Designing a helical minibinder against PF2053

An arginine projected from a helix in the middle of the binding site, offering a charged tip for salt bridges and a long aliphatic stem for nonpolar contact. It belonged to PF2053, an uncharacterized HTH-type transcriptional regulator from Pyrococcus furiosus and the target of an 86-residue minibinder. All structures and binding outcomes described here were computed, not measured.

The target sequence was: MRRMDKVDLQLIKILSQNSRLTYRELAEMLGTTRQRVARKVDKLKKLGIIRKFTIIPNLEKLNYMYAILLIKVKATENIYQVAKVLKDHEDVKILELGVGKYNIIAHVLVPKDIKKAQEKVNDVIKEINGIEDLEVEFVSDIPKFELL

The starting binder sequence was: SKKKITREDFDKKVKELKKRANEIVEMVKNGASKEEVEDAIDENFNVMFDYMMKLKKQGDEELLKEMKAVGQALSKELDKALDKAQ

Predicted complex (target, then binder):
Amino acid sequence: MRRMDKVDLQLIKILSQNSRLTYRELAEMLGTTRQRVARKVDKLKKLGIIRKFTIIPNLEKLNYMYAILLIKVKATENIYQVAKVLKDHEDVKILELGVGKYNIIAHVLVPKDIKKAQEKVNDVIKEINGIEDLEVEFVSDIPKFELL
Amino acid sequence: SKKKITREDFDKKVKELKKRANEIVEMVKNGASKEEVEDAIDENFNVMFDYMMKLKKQGDEELLKEMKAVGQALSKELDKALDKAQ
């Protein structure tokens, strides 16, 4: 069985732009049936290629922003244990592991009020052991957000 | 320069896709597994999808609509065949 084909990729591209399209609409676009679209979506979910269906809210209109934590963890620390603490933190909404100057990037949901935002950042930071280097960047706006 | 798809080219492609669909039905009759049948159905649809992209790129909205209708009909037939596969 093929894991993912050209039609599967096109379905993902379409859904990444608008995931509220009905299976009927998707079937019409692809030249197939609702049943076959449903089967493809279920396959992509079971394979973990589609992680979840959600929305992209306008954080500014909700009076939120992200504080981005750029974290270098000491070589003596277990980075995966640090990542787990951050992954489990309610206010950490995006967690990225990488290579380079920093090995953990965390997006912390904070209020726009800078004093309260700094307090929330400090609360997150205090749960992390073994920070070698830390930079904090506040994101004032997200004028473009596309994942694919 | 780029070769334009004609009605004759289109009719030949439809005939090819129907022939491939019939071959998939024969695979089921010959005891092919669900996995083998599903892979064959997906490959036939990939061939059709590539052709649809060519039609879309050259602006043939009427032929694109016809190919989508062919795809829907073949998908219904092949879904029935898949249900019968072992």
């Amino acid at each position: 069985m093929r894991r993912m084909d050209k039609v599967d990729l096109q379905l993902i591209k379409i859904l990444s732009q608008n995931s509220r399209l009905t299976y009927r609409e998707l079937a019409e676009m692809l030249g197939t049936t609702r049943q076959r679209v449903a089967r493809k979506v279920d396959k992509l979910k079971k394979l973990g290629i589609i992680r979840k269906f959600t929305i992209i809210p306008n954080l500014e209109k909700l009076n939120y922003m992200y504080a981005i934590l750029l974290i270098k963890v000491k070589a003596t620390e277990n980075i995966y244990q640090v990542a787990k603490v951050l992954k489990d933190h309610e206010d950490v909404k995006i967690l990225e592991l990488g290579v380079g100057k920093y090995n953990i990037i965390a997006h912390v949901l904070v209020p726009k009020d800078i004093k309260k935002a700094q307090e929330k950042v400090n609360d997150v930071i205090k749960e992390i052991n073994g920070i070698e280097d830390l930079e904090v960047e506040f994101v004032s706006d997200i004028p473009k957000f596309e994942l694919l | 320069s780029k070769k334009k798809i004609t009605r004759e080219d289109f009719d030949k492609k439809v005939k090819e896709l129907k022939k491939r669909a019939n071959e998939i039905v024969e695979m089921v009759k010959n005891g092919a597994s669900k996995e083998e049948v599903e892979d064959a159905i997906d490959e036939n649809f990939n061939v059709m999808f590539d052709y649809m992209m060519k039609l879309k790129k050259q602006g043939d909205e009427e032929l694109l609509k016809e190919m989508k209708a062919v795809g829907q009909a073949l998908s219904k037939e092949l879904d029935k065949a898949l249900d019968k596969a072992q």

In the starting model, this arginine, R36, met the binder's E38, I41 and D42 from helix 2 and D79 from helix 3. Helix 2 also laid F45 and F49 against the target's V7, while helix 3 followed the target loop from G31 to T33. Each variant was made from the working design, meaning the best design found up to that point.

The verdict on N46D, in helix 2, was reduced predicted binding. The asparagine had rested against the target's D5. The aspartate gained a salt bridge to target R2 and hydrogen bonds to the backbone of K6 and V7, but put a negative charge beside D5. That repulsion, together with lost packing at the binder's F45, probably outweighed the gains, and N46 was retained.

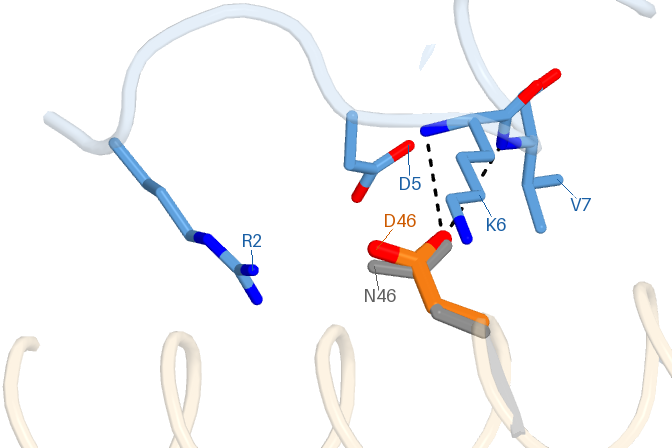
The N46D edit near target R2, D5, K6 and V7, with the old side chain in gray, the new one in orange and target residues in blue. Throughout, dashed lines are the polar contacts of just the one model drawn; the text counts only contacts that most of the models share.

As a result of D79Y, in helix 3, predicted affinity increased slightly. The aspartate had formed a hydrogen bond with target T33 and a salt bridge with R36, whereas the tyrosine lay against Q35, R36 and R39. Aromatic rings pack well along such long side chains, which may have just repaid the lost polar bonds. This variant became the working design.

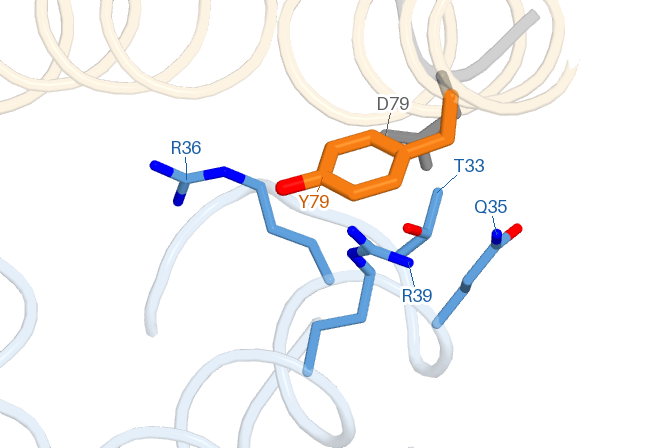
The D79Y edit with target T33, Q35, R36 and R39.

In the S75D variant, modelled recognition of the target was poorer than in the working design. This helix 3 serine had hydrogen-bonded to target T32 and T33. The aspartate kept the bond to T32 and traded the other for a salt bridge with R36, while the binder's E38 and D42 lost their bridges to target R39 and K40. In this background the added charge seemed to unsettle existing pairings, and it was not kept.

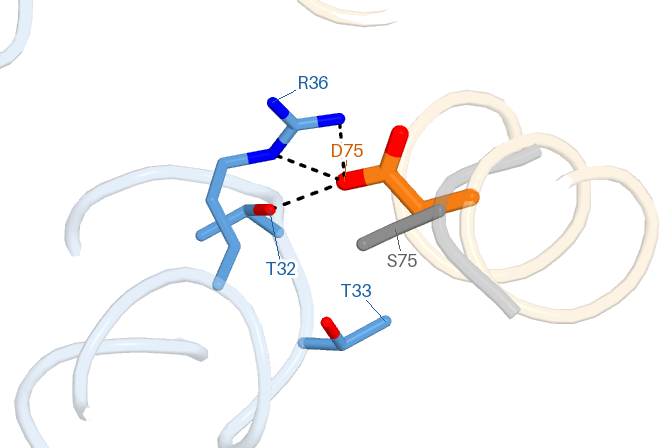
The S75D edit with target T32, T33 and R36.

The helix 2 edit M48R registered a large fall in predicted affinity and was set aside. The methionine had only grazed target L30 and G31. With arginine in its place, the binder could not be positioned reliably, so the contacts offered no explanation.

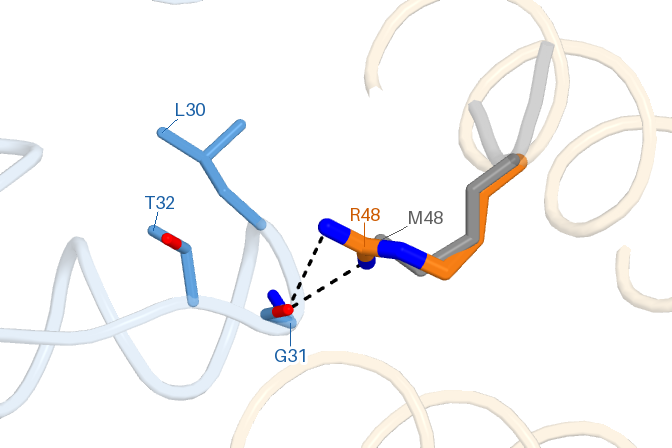
The M48R edit with target L30, G31 and T32.

Of the working design and the F49S variant, the better predicted binder was the working design. The helix 2 phenylalanine had covered target K6, V7 and Q10. With serine, the binder shifted and the new residue hydrogen-bonded to the backbone of target G31. The ring appeared to help hold the helix in place, and it stayed.

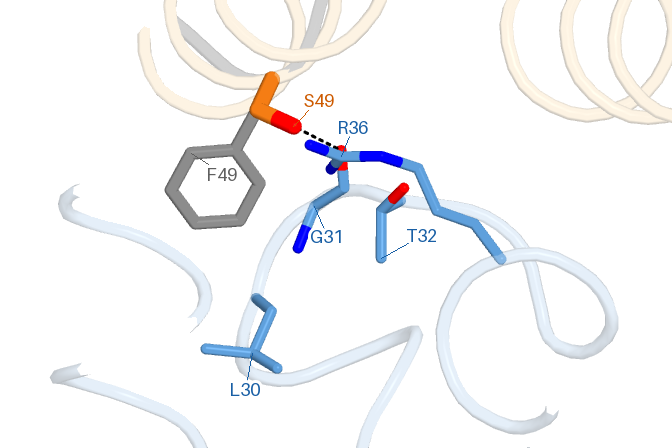
The F49S edit with target L30, G31, T32 and R36, the old binder laid onto the new pose.

Under M52Q and S75D together, predicted affinity went down. In helix 2, M52 had made only glancing contact with target M29, L30 and G31, and glutamine remained similarly peripheral. The binder's D75 again exchanged a hydrogen bond to target T33 for a bridge to R36. Since S75D alone had already been unfavorable, no clear cost could be assigned to M52Q. Neither edit was carried forward.

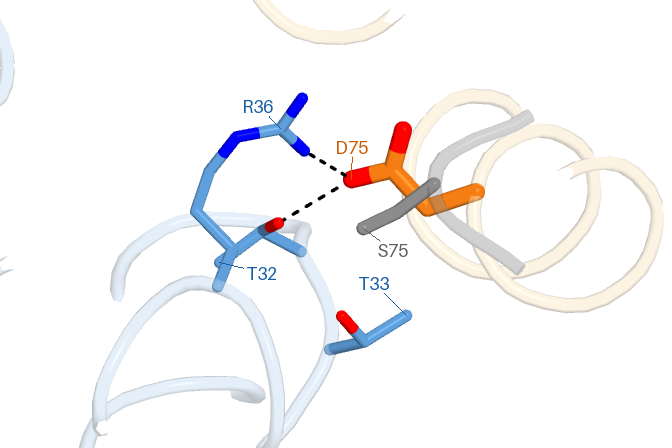
The S75D edit of the paired variant, with target T32, T33 and R36.

The verdict on Q72T, in helix 3, was greatly reduced binding in the prediction. Like glutamine, threonine made a main-chain hydrogen bond with target G31 and touched T32, and it added a bond to the T32 backbone. Elsewhere, the binder's D42 lost its bridge to target K40. These modest changes did not explain so large a fall, although β-branched threonine is generally less suited to a helix. Q72 was retained.

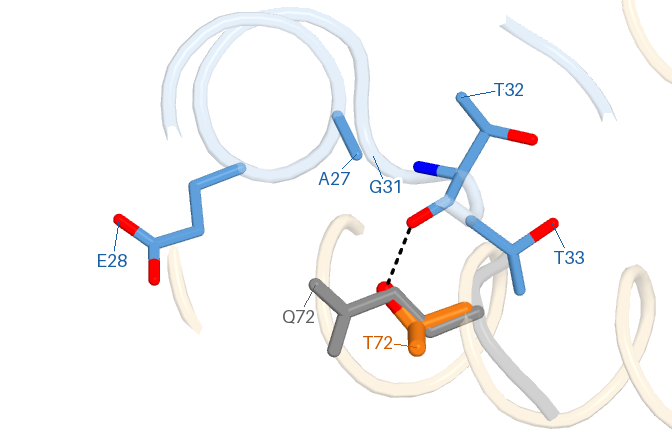
The Q72T edit with target A27, E28, G31, T32 and T33.

As a result of Y79E, computed affinity decreased slightly. Glutamate preserved the tyrosine's contact with target Q35 and R36 and formed salt bridges with R36 and R39, but the binder's S75 lost its hydrogen bond to target T33. Charge pairing and aromatic packing seemed nearly interchangeable here, and Y79 remained in the working design.

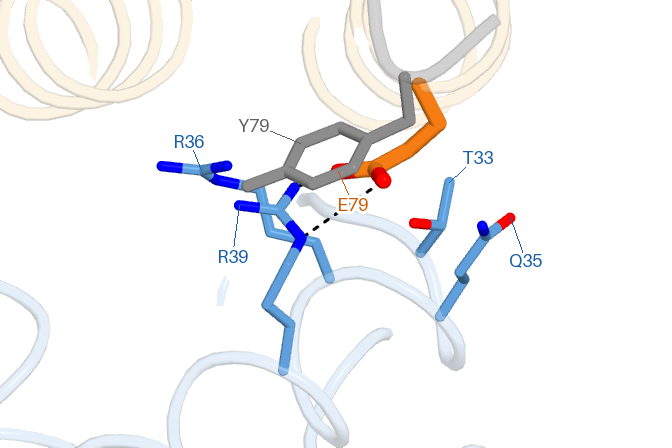
The Y79E edit with target T33, Q35, R36 and R39.

In the variant combining M48R and M52Q, predicted recognition was far poorer than in the working design. Both methionines had sat at the fringe of the interface near target L30 and G31, and no dependable arrangement emerged for their replacements. The result resembled that of M48R alone, so M52Q had provided no rescue, and the pair was dropped.

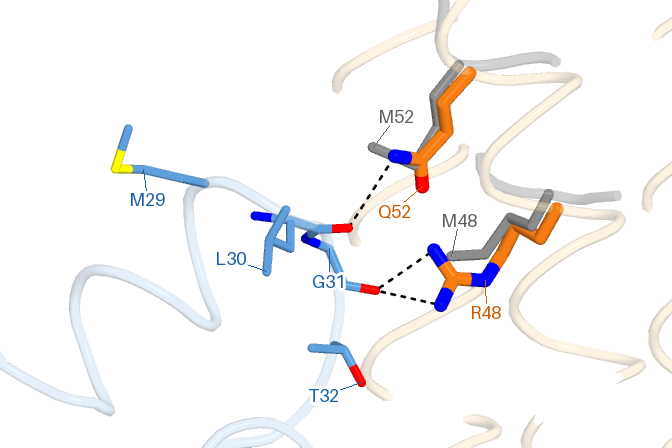
The M48R and M52Q edits with target M29, L30, G31 and T32.

For K68H, in helix 3, the affinity prediction pointed sharply down. Lysine had lain against target M29 and G31, where a target helix gave way to the loop. The shorter, stiffer histidine may have been unable to reproduce that contact, but the modelled complex was too uncertain to show this. The edit was discarded.

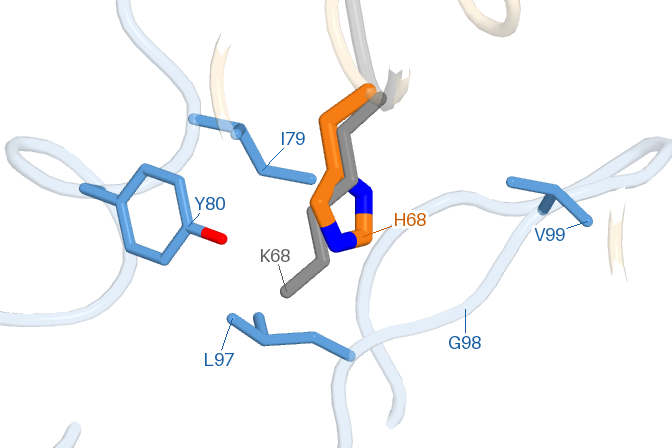
The K68H edit with target I79, Y80, L97, G98 and V99, the old binder laid onto the new pose.

Of the working design and the variant carrying M48R and Y79D, the better predicted binder was the variant. Where methionine had merely brushed the target loop, R48 donated a hydrogen bond to the backbone of target G31. The restored D79 gave up the tyrosine's packing against the arginines but recovered its bonds to target T33 and R36, and the binder's F45 gained contact with target V7 and T32. Both edits entered the working design.

This sequence differed from the start only by M48R, which indicated that R48 helped when position 79 was aspartate. With Y79, the same arginine had been strongly unfavorable. The two positions were therefore coupled in the predictions, perhaps through the way the binder sat across the loop.

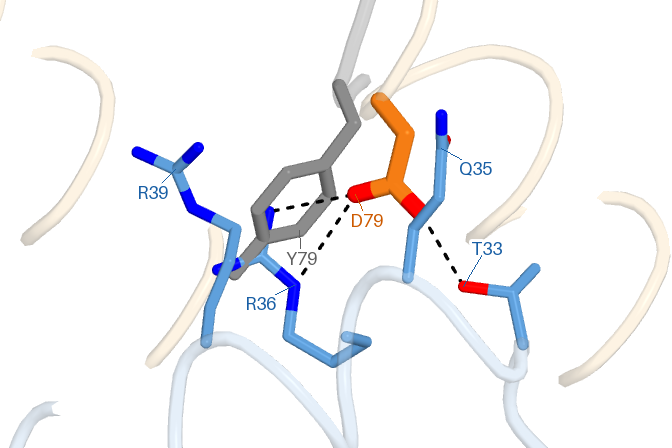
The Y79D edit of the paired variant, with target T33, Q35, R36 and R39.

Under M52Y, expected affinity went down steeply. In the new working design, M52 rested against target L30, whereas the tyrosine variant yielded no trustworthy placement. A rigid ring may have fitted poorly where a flexible side chain had served, though no contacts could confirm this. M52 was kept.

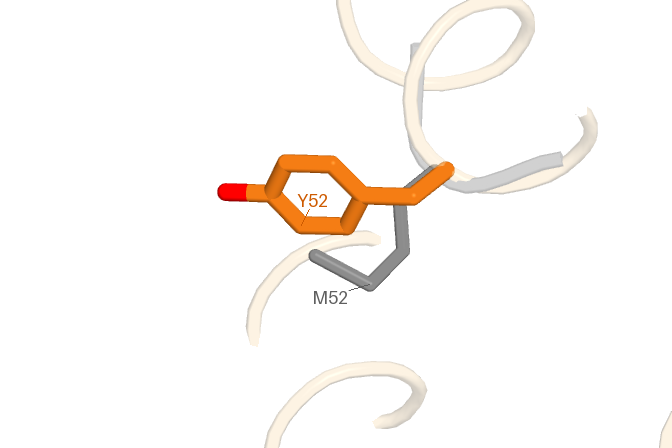
The M52Y edit, with the old binder laid onto the new pose and no target residue near enough to be drawn.

The verdict on I41W, in helix 2, was weaker predicted binding. Isoleucine had made only marginal contact with target R36, and the much larger tryptophan made no more. Meanwhile, the binder's D39 and D42 lost their bridges to target R2, and its F45 lost contact with target R36. The extra bulk apparently disturbed its neighbors, and the edit was not adopted.

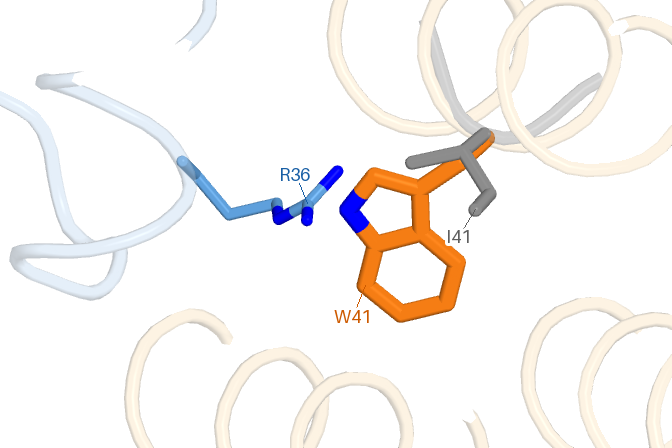
The I41W edit with target R36.

As a result of S75D, now made alongside R48 and D79, predicted affinity increased. Serine had hydrogen-bonded to target T32 and touched both T32 and T33. Aspartate kept only the hydrogen bond, while the binder's F45 gained contact with target L30. Unlike in the earlier S75D variants, it did not bridge to target R36, and there was no hydrogen bond to T33 for it to forfeit. Possibly the binder's D79 now occupied the arginine and left D75 to the loop, although position 48 had also changed. The edit joined the working design.

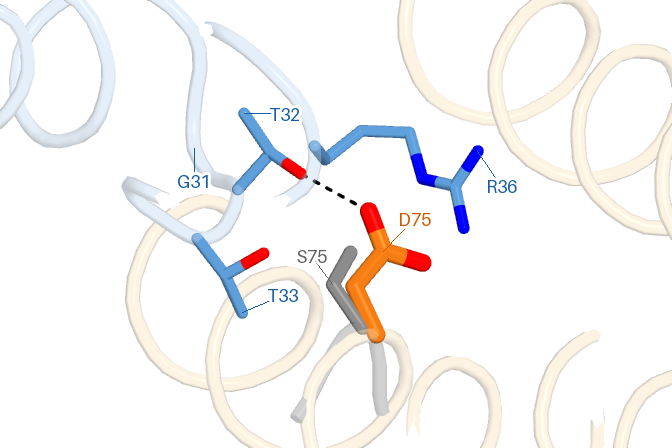
The S75D edit with target G31, T32, T33 and R36.

In the F45Y variant, computed recognition was poorer than in the working design. This helix 2 phenylalanine had nestled among target V7, L30, T32, R36 and K40. Tyrosine added a hydrogen bond to the L30 backbone but lost contact with R36 and K40, and the binder's E38 lost its bridges to target R36 and R39. Satisfying the hydroxyl may have drawn the ring out of position, and F45 stayed.

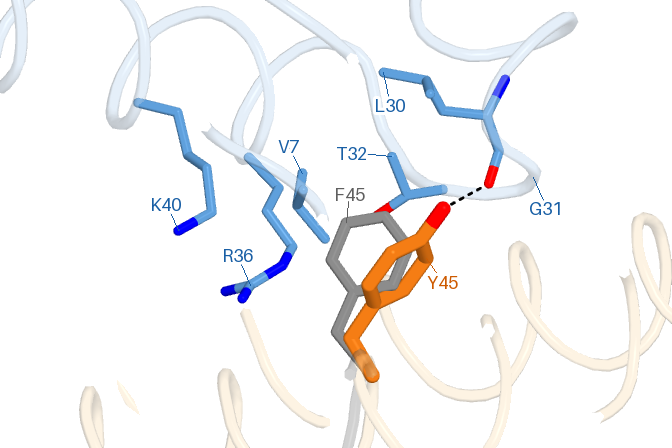
The F45Y edit with target V7, L30, G31, T32, R36 and K40.

The helix 2 edit D42W registered a large drop in modelled affinity. Despite lying near the target's D5, the aspartate had formed salt bridges with target R2 and K40. Tryptophan replaced these with packing against R2, R36 and K40, while the binder's F45 lost contact with target L30, R36 and K40. Lost charge pairing and crowding of F45 probably both contributed, and the edit was rejected.

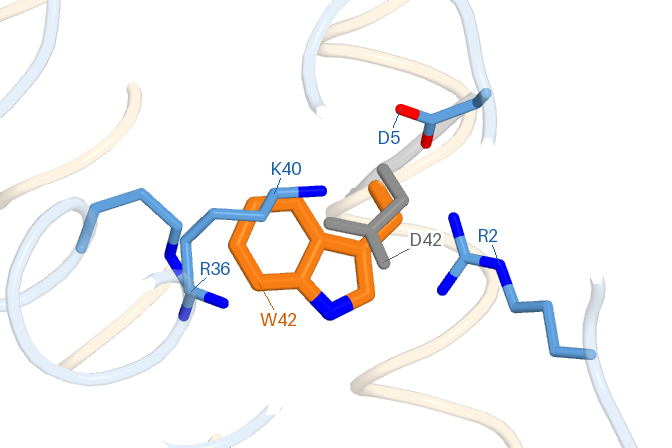
The D42W edit with target R2, D5, R36 and K40.

Of the working design and the K68Y variant, neither was clearly the better predicted binder. Lysine had hydrogen-bonded to the backbone of target M29 and touched G31. Tyrosine did both and also leaned against target E28 and M29. Taken with the histidine result, obtained in an earlier background, this suggested that reach mattered more than charge. The working design kept K68.

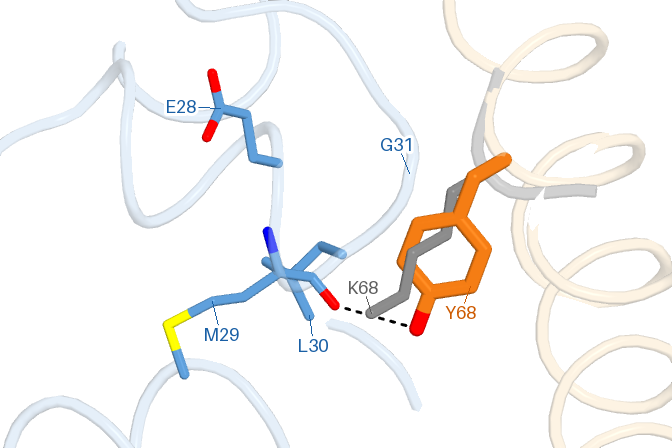
The K68Y edit with target E28, M29, L30 and G31.

Under F45W, predicted affinity went down. Tryptophan retained the phenylalanine's contacts with target V7, L30, T32, R36 and K40 and added a hydrogen bond to the L30 backbone. However, the binder's E38, F49 and K68 lost interactions with target R39, K6 and M29, respectively. Although other contacts formed, the larger ring seemed to be accommodated at the expense of its surroundings, and it was not kept.

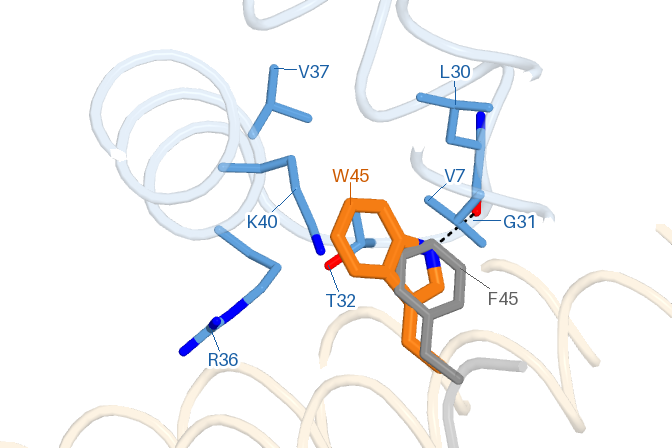
The F45W edit with target V7, L30, G31, T32, R36, V37 and K40.

The best design overall carried M48R and S75D, with position 79 returned to its original aspartate. It was predicted to bind far better than the starting design, and its interface was modelled with confidence.

Its sequence was: SKKKITREDFDKKVKELKKRANEIVEMVKNGASKEEVEDAIDENFNVRFDYMMKLKKQGDEELLKEMKAVGQALDKELDKALDKAQ

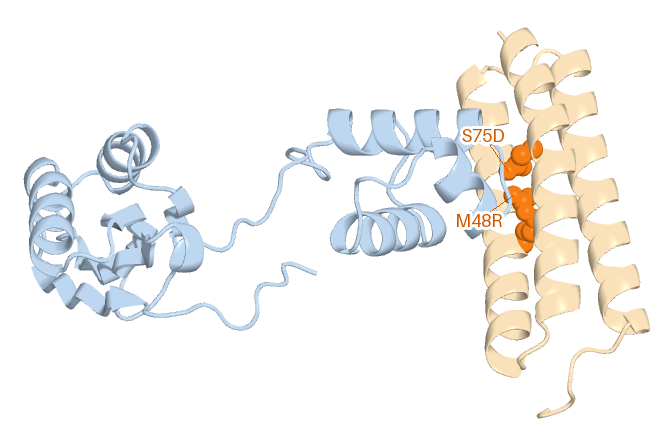
The whole final complex, with the target in pale blue, the binder in pale orange and the side chains that differ from the start as orange spheres.

Taken together, the predictions favored an aromatic center bordered by acidic residues. On helix 2, F45 filled the space among target V7, L30, T32, R36 and K40, and F49 covered target K6, V7 and Q10. Around them, the binder's E38, D42, D50, D79 and D83 paired with the basic surface formed by target R2, K6, R36, R39 and K40. Of these acids, only D42 and D79 were tested by substitution. Beside the target's D5, neutral asparagine was preferred to aspartate at binder position 46.

Along the target's M29 to T33 stretch, the predictions favored hydrogen-bonding partners of suitable length: arginine at binder position 48 and lysine or tyrosine at 68 for the backbone, and aspartates at 75 and 79 for the threonines, with Q72 lying against the loop. These preferences were conditional, since R48 helped only with D79, and D75 only once both were present. The predictions disfavored larger rings at 41, 42, 45 and 52, a small polar residue at 49, histidine at 68 and threonine at 72, even where the replacement added a contact of its own.